# A helical minibinder for H/ACA ribonucleoprotein subunit 2

A phenylalanine closes the chain of H/ACA ribonucleoprotein complex subunit 2 from seed plants. It borders a surface of mixed hydrophobic and acidic side chains, the site addressed here by an 84-residue minibinder. All structures and outcomes come from computation, with nothing measured at the bench.

Target: MGSDSEVEKSHQKEKEKKKMQALAPIAKPLAGKKLCKRTLKLVRRAAEHKCLKRGVKEVVKSIRRGQKGVCVIAGNISPIDVITHVPILCEEAEIPYVYVPSKEDLANAGATKRPTCCVLVMTKPAKGELSPEELEKLKSDYDQVKTEVSELASTLF

Starting binder: GEEEIDRKIEEIREYAKEMYDIVGALPSRREKILKIAEMYIELLRKMRKVRELAGPPSKKIASLRELGKASKKELVRRIKAANQ

The binder lays its second helix across the target's Ile80, Thr84 and Ile88, continuing past Glu91 and Glu94 to the terminal Phe157. Its third helix reaches the target's Glu92. Each trial mutates the binder and is compared with the incumbent, the best design so far.

## Along the second helix

Q: What do Arg30Tyr, Glu38Ile, Lys49Arg and Arg51Leu do in trial 1?

A: Predicted affinity is about level, so the starting design remains the incumbent. Tyr30 keeps the hydrogen bond to the target's Ser78 backbone and adds packing on Ile80. Ile38 meets the target's Ile26, and Arg49 keeps the bond to the Phe157 backbone. Leu51 gives up a salt bridge to Glu94, possibly offsetting the added packing.

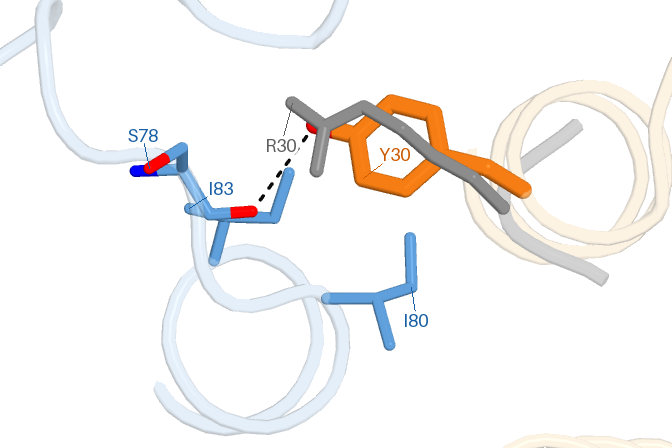
Arg30Tyr near Ser78 and Ile80, with the old side chain gray, the new one orange and target residues blue. These views use one predicted model apiece and draw its polar contacts as dashes; the text follows the consensus of the predictions, so the two can differ.

Q: How does trial 2 fare with Ile33Arg, Glu38Met, Ile41His and Leu44Ile?

A: It scores below the incumbent, and the model cannot place it reliably. The binder's Ile33 normally rests on Ile80, Leu44 on Glu91, and Ile41 among the target's Ile26, Pro87, Ile88 and Glu91. Putting polar groups at the two isoleucine positions may be the trouble.

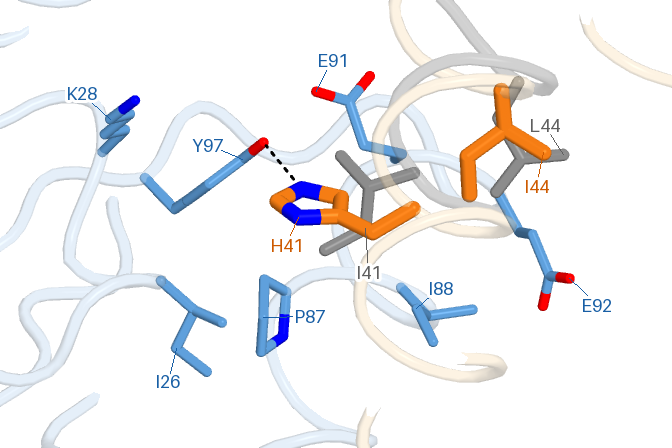
Ile41His and Leu44Ile near the target's Pro87, Ile88 and Glu91.

Q: What about Ile41Asn alone, in trial 3?

A: This is a large predicted loss, again without a dependable binding position. Asparagine is similar in size to isoleucine, but its amide needs hydrogen-bond partners that this largely nonpolar patch probably cannot supply. Here the cost belongs to position 41 alone.

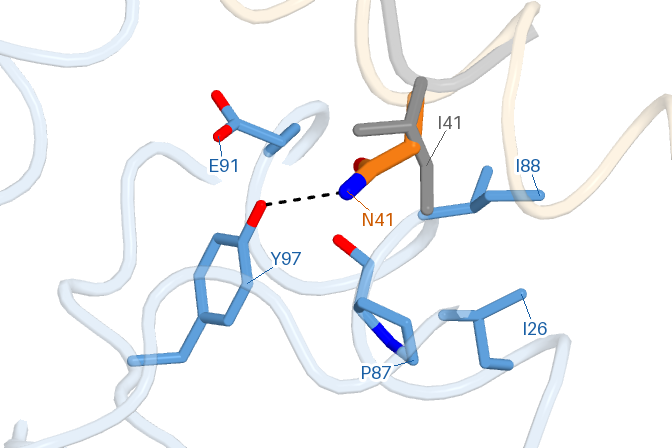
Ile41Asn beside the target's Ile26, Pro87, Ile88 and Glu91.

Q: Where do Arg30Glu, Glu38Ile, Arg51Leu and Glu66Arg leave trial 4?

A: The prediction is essentially unchanged, and the incumbent stays. Ile38 packs against the target's Pro25 and Ile26, while Glu30 loses the Ser78 bond and only grazes Ile80. Arg66, in the third helix, stays off the target. The Glu94 salt bridge disappears again, which suggests it is dispensable.

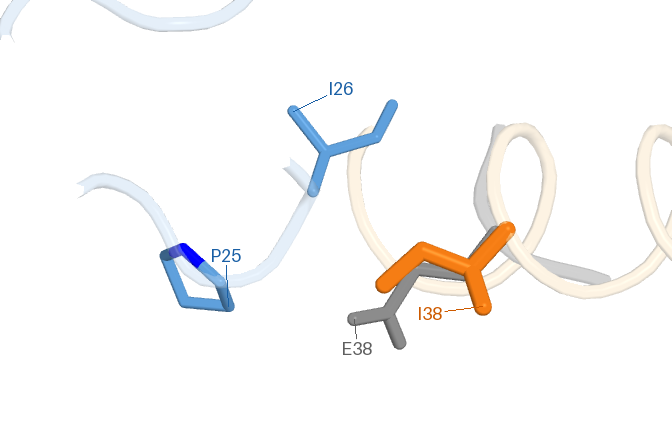
Ile38 from the Glu38Ile mutation, beside the target's Pro25 and Ile26.

## Phe157 and the neighboring glutamates

Q: What follows from Arg29Lys and Glu42Ile in trial 5?

A: Predicted affinity is higher, and both mutations enter the new incumbent. Position 29 has no lasting contact either way. Position 42 packs on the target's Phe157 before and after, but isoleucine plausibly suits an aromatic ring better than a charged glutamate does. The two effects are not separated.

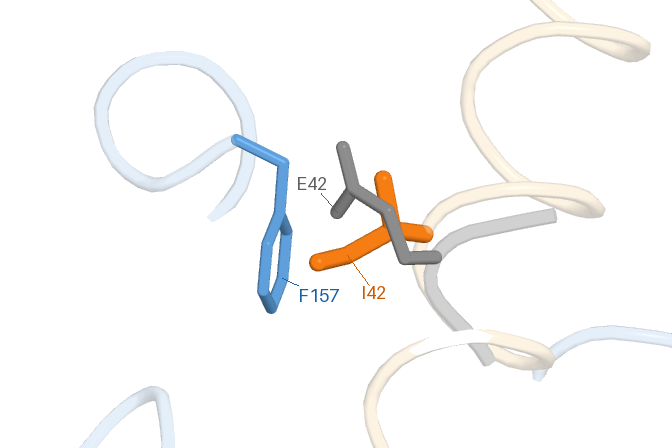
Glu42Ile next to the target's Phe157.

Q: Trial 6 pairs Glu38Asp with Arg48Val. What is the result?

A: It comes out far behind in the prediction, with no trustworthy placement. In the incumbent, Glu38 forms a salt bridge with the target's Lys28, which the shorter aspartate may not reach. Arg48 engages both the carboxylate and the backbone of Glu91 and packs on Glu94. Valine has neither the charge nor the length for that.

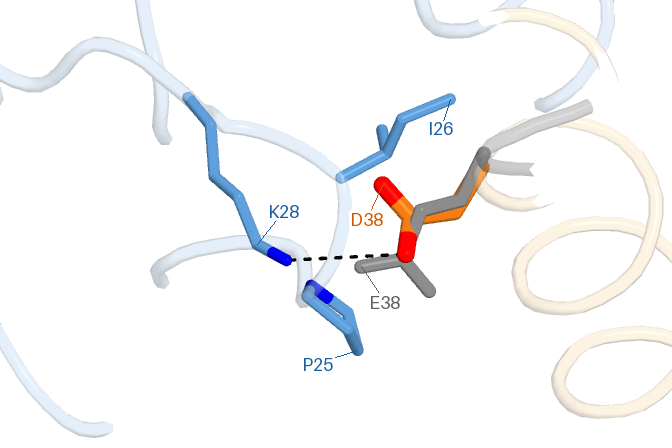
Glu38Asp near the target's Pro25, Ile26 and Lys28.

Q: And Ile33Phe, Leu34Met, Tyr40Gly and Arg48Met in trial 7?

A: The design is a much poorer predicted binder, and its position is uncertain. Both residues resting on the target's Ile80 change shape. Glycine removes Tyr40's packing on Ile88 and its hydrogen bond to Glu92, and tends to weaken helices. Methionine lacks Arg48's charge. Any of these could contribute.

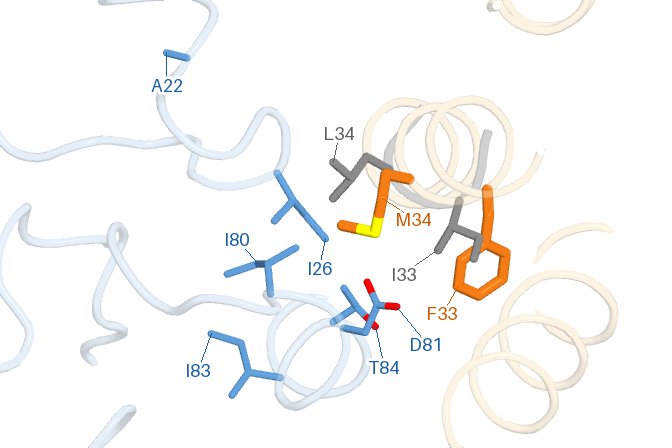
Leu34Met and Ile33Phe near the target's Ile80, Asp81 and Thr84.

## The edge at Ile88 and Glu92

Q: What does Lys72Tyr do in trial 8?

A: It brings a predicted gain and is carried forward. This third-helix position trades a salt bridge with the target's Glu92 for packing on Ile88, while the binder's Ile41 loses touch with Ile26. Covering a hydrophobic side chain may be worth more here than an exposed charge pair.

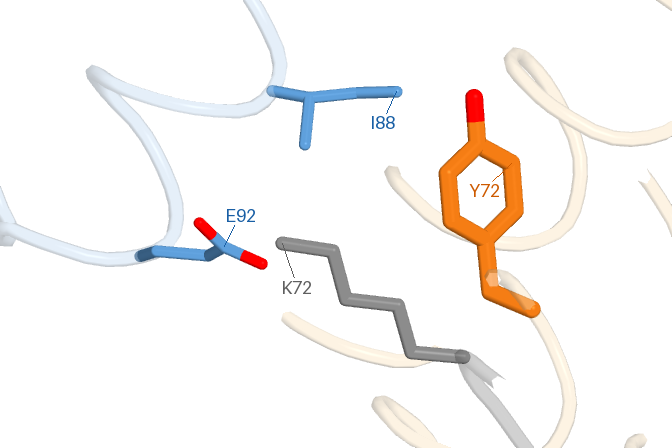
Lys72Tyr beside the target's Ile88 and Glu92.

Q: How do Leu34Met, Ile42Val, Arg48Ala and Arg51Leu compare in trial 9?

A: Together they score far below the incumbent, and no reliable complex emerges. The side chains facing the target's Ile80 and Phe157 change, and the arginines that pair with Glu91 and Glu94 go. Since Arg51Leu was tolerated earlier, Arg48Ala is a likelier suspect, though it is not isolated.

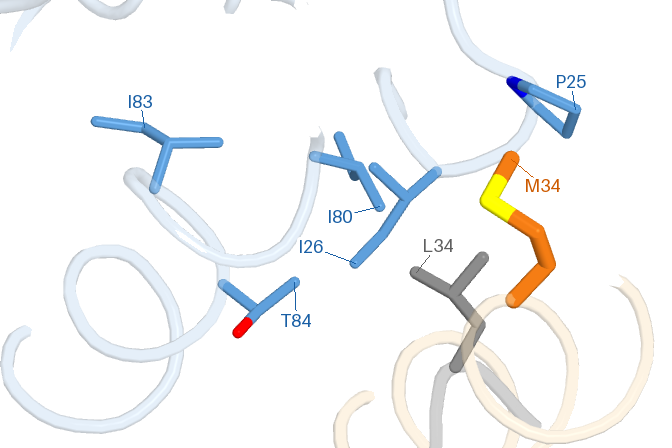
Leu34Met near the target's Ile26, Ile80 and Thr84.

Q: Trial 10 introduces Ile36Phe and Ala62Asp. What happens?

A: Predicted affinity is lower. Neither position, in the second and third helices respectively, holds a contact with the target before or after. The binder's Tyr40 loses its hydrogen bond to Glu92, but the contacts offer little further explanation.

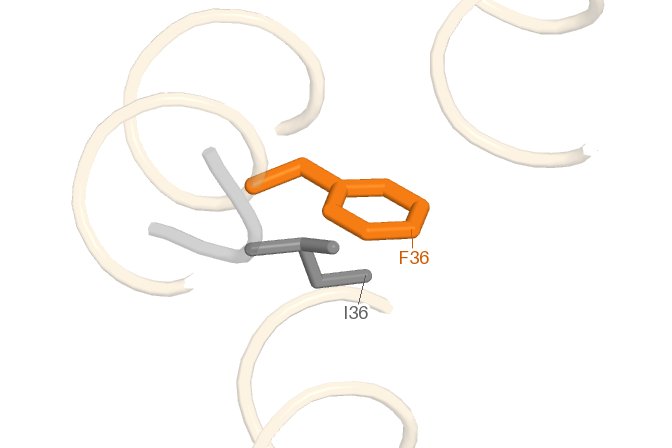
Ile36Phe, with no target residue close enough to draw.

Q: What comes of Ile36Phe, Met47Val, Tyr72Lys and Val76Glu in trial 11?

A: This design comes out ahead in the prediction and becomes the incumbent, with all four mutations. Phe36 now packs on the target's Ile88, and Lys72 restores the Glu92 salt bridge. Val47 and Glu76 make no lasting contact. The binder's Arg30 gains a salt bridge to Asp81, which Leu34 also touches, while Tyr40's bond to Glu92 and Ile42's packing on Phe157 lapse.

Phe36 may take over Tyr72's job of covering Ile88, freeing position 72 for a charge pair. That would fit its failure to reach the target in trial 10, where Tyr72 was present, but no single mutation can be credited.

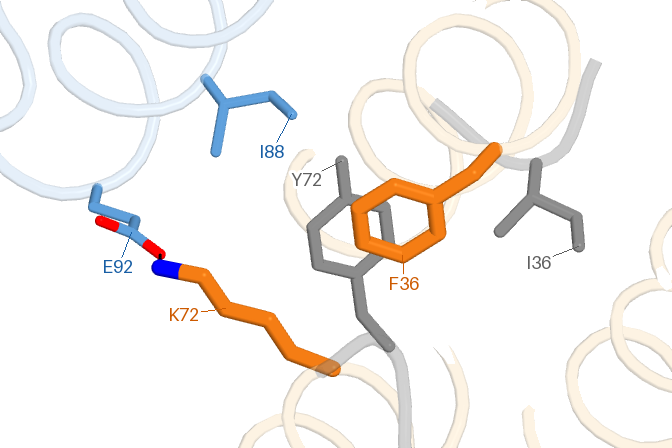
Tyr72Lys and Ile36Phe near the target's Ile88 and Glu92.

## The Ile26 loop and the acidic patch

Q: What is the effect of Glu38Gln in trial 12?

A: Predicted affinity holds steady, and the incumbent is kept. Glutamine packs on the target's Ile26, which glutamate only brushed. Neither this extra contact nor the lost charge seems to count for much.

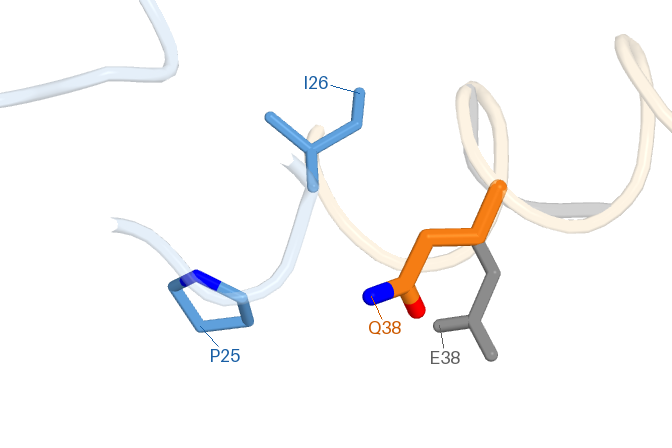
Glu38Gln beside the target's Pro25 and Ile26.

Q: Trial 13 combines Phe36His, Glu38Gln, Leu44Arg and Arg51His. How does it score?

A: It scores well below the incumbent, a large drop. His36 leaves the target's Ile88, Arg44 keeps contact with Glu92 but not Glu91, and His51 loses Glu94. The binder's Arg30 shifts from Asp81 back to Ser78 and Ile80. Glu38Gln was neutral alone, so the hydrophobic packing lost at 36 and 44 is a plausible cause.

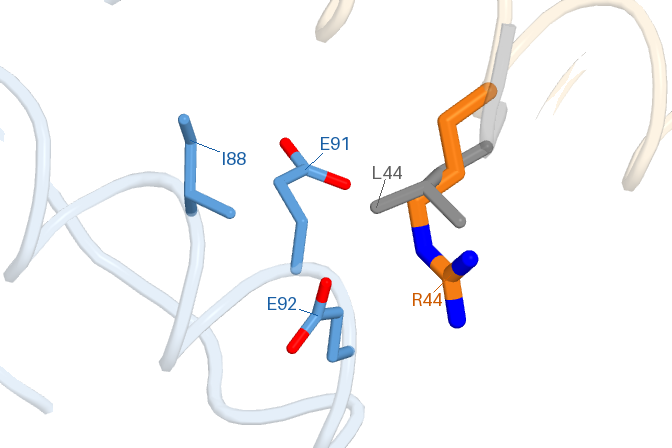
Leu44Arg near the target's Ile88, Glu91 and Glu92.

Q: What about Leu44Met, Arg45Phe, Arg48His and Arg51Lys in trial 14?

A: The predicted loss is large. Phe45 packs on the target's Glu91, Ala153, Ser154 and Phe157, and His48 keeps the bond to the Glu91 backbone, but neither preserves its salt bridge to Glu91. Met44 and Lys51 only skim the glutamates, and the binder's Lys49 loses its Phe157 bond. New aromatic packing apparently cannot repay these losses.

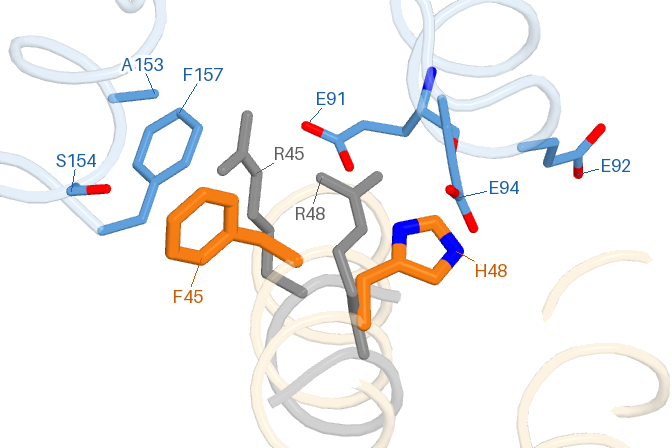
Arg45Phe and Arg48His near the target's Glu91, Glu94 and Phe157.

## From Asp81 to Glu91

Q: Where does trial 15 land with Ile41Arg, Leu67Phe, Lys72Tyr and Ala82Glu?

A: Predicted affinity is much lower. Arg41 retains much of the old packing and adds hydrogen bonds to the target's Tyr97 and the Ile26 and Lys28 backbones, but burying its charge may cost more than they return. Tyr72 surrenders the Glu92 salt bridge without reaching Ile88 this time. Phe67 and Glu82 stay off the target.

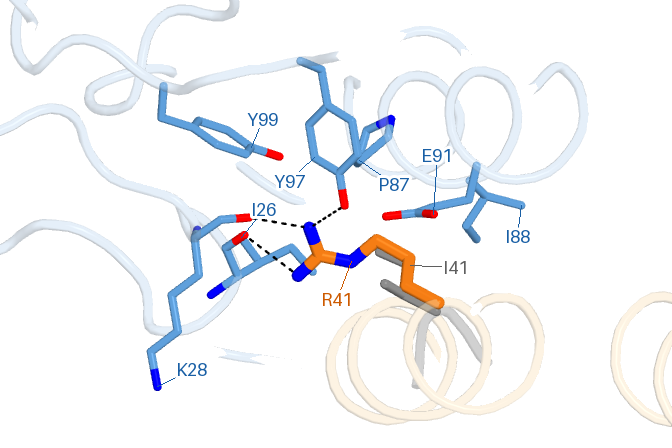
Ile41Arg among the target's Ile26, Lys28, Pro87, Ile88, Glu91 and Tyr97.

Q: How do Arg30Lys, Leu34Ile, Arg48Trp and Lys49Ala fare in trial 16?

A: They make a poorer predicted binder. Lys30 touches the target's Asp81 without a salt bridge, while Trp48 and Ala49 lose their holds on Glu91 and Phe157. Ile34 adds packing on Ile80, seemingly too little to replace those polar links.

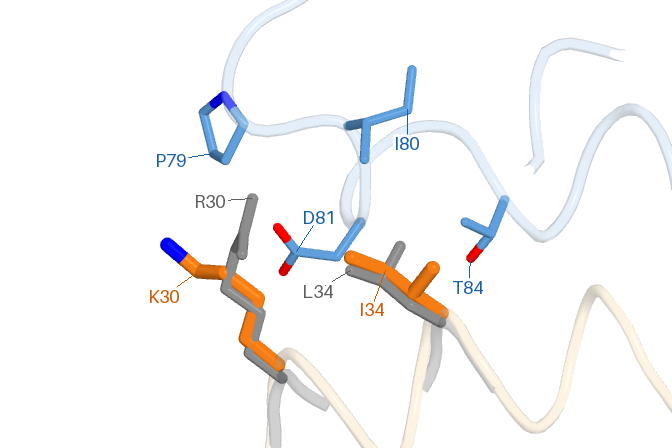
Leu34Ile and Arg30Lys near the target's Ile80 and Asp81.

Q: What do Ala37Glu and Arg48Pro do in trial 17?

A: The pair falls far behind in the prediction, and the model finds no convincing placement. Ala37 sits against the target's Thr84, probably with little room for a charged side chain. Proline removes Arg48's links to Glu91 and is likely to distort the helix.

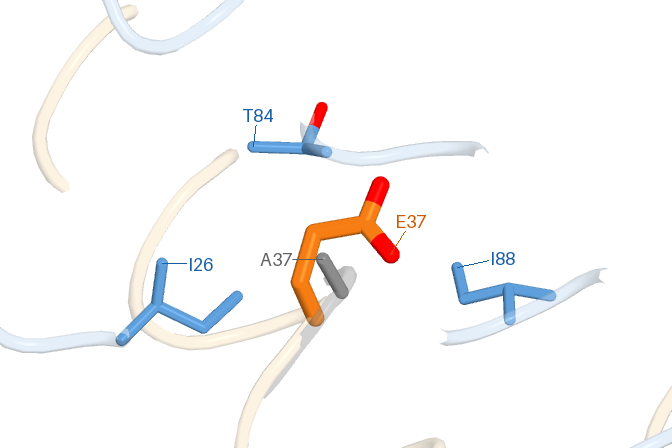
Ala37Glu near the target's Ile26, Thr84 and Ile88.

## The whole interface

The best design is that of trial 11, carrying Arg29Lys, Ile36Phe, Glu42Ile, Met47Val and Val76Glu. Its predicted affinity is far higher than the starting binder's, and its interface is modelled with confidence.

Final binder: GEEEIDRKIEEIREYAKEMYDIVGALPSKREKILKFAEMYIILLRKVRKVRELAGPPSKKIASLRELGKASKKELERRIKAANQ

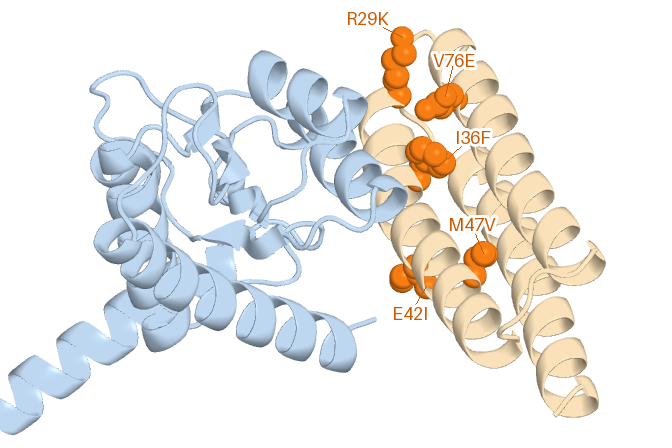
The final complex, with the target pale blue, the binder pale orange and side chains that differ from the start as orange spheres.

The predictions favor a hydrophobic center on the binder's second helix. Ile41 lies against the target's Pro87, Ile88 and Glu91, with small Ala37 on Thr84 and Leu44 alongside. The target's Ile88 appears to welcome aromatic cover from Tyr40 plus one more ring, at position 36 or 72 depending on the design.

Around that center, they favor long, positive side chains: Arg45 and Arg48 for the target's Glu91, Arg30 for Asp81, Lys72 for Glu92 when Phe36 is present, and Lys49 or arginine for the Phe157 backbone. Positions 38 and 51 look more forgiving.

What they disfavor most clearly is a polar residue at 41. Every design that replaces Arg48 also scores lower, although always with other mutations present. On this evidence, avoid crowding position 37, breaking the helix, or trading the Glu91 salt bridges for extra packing.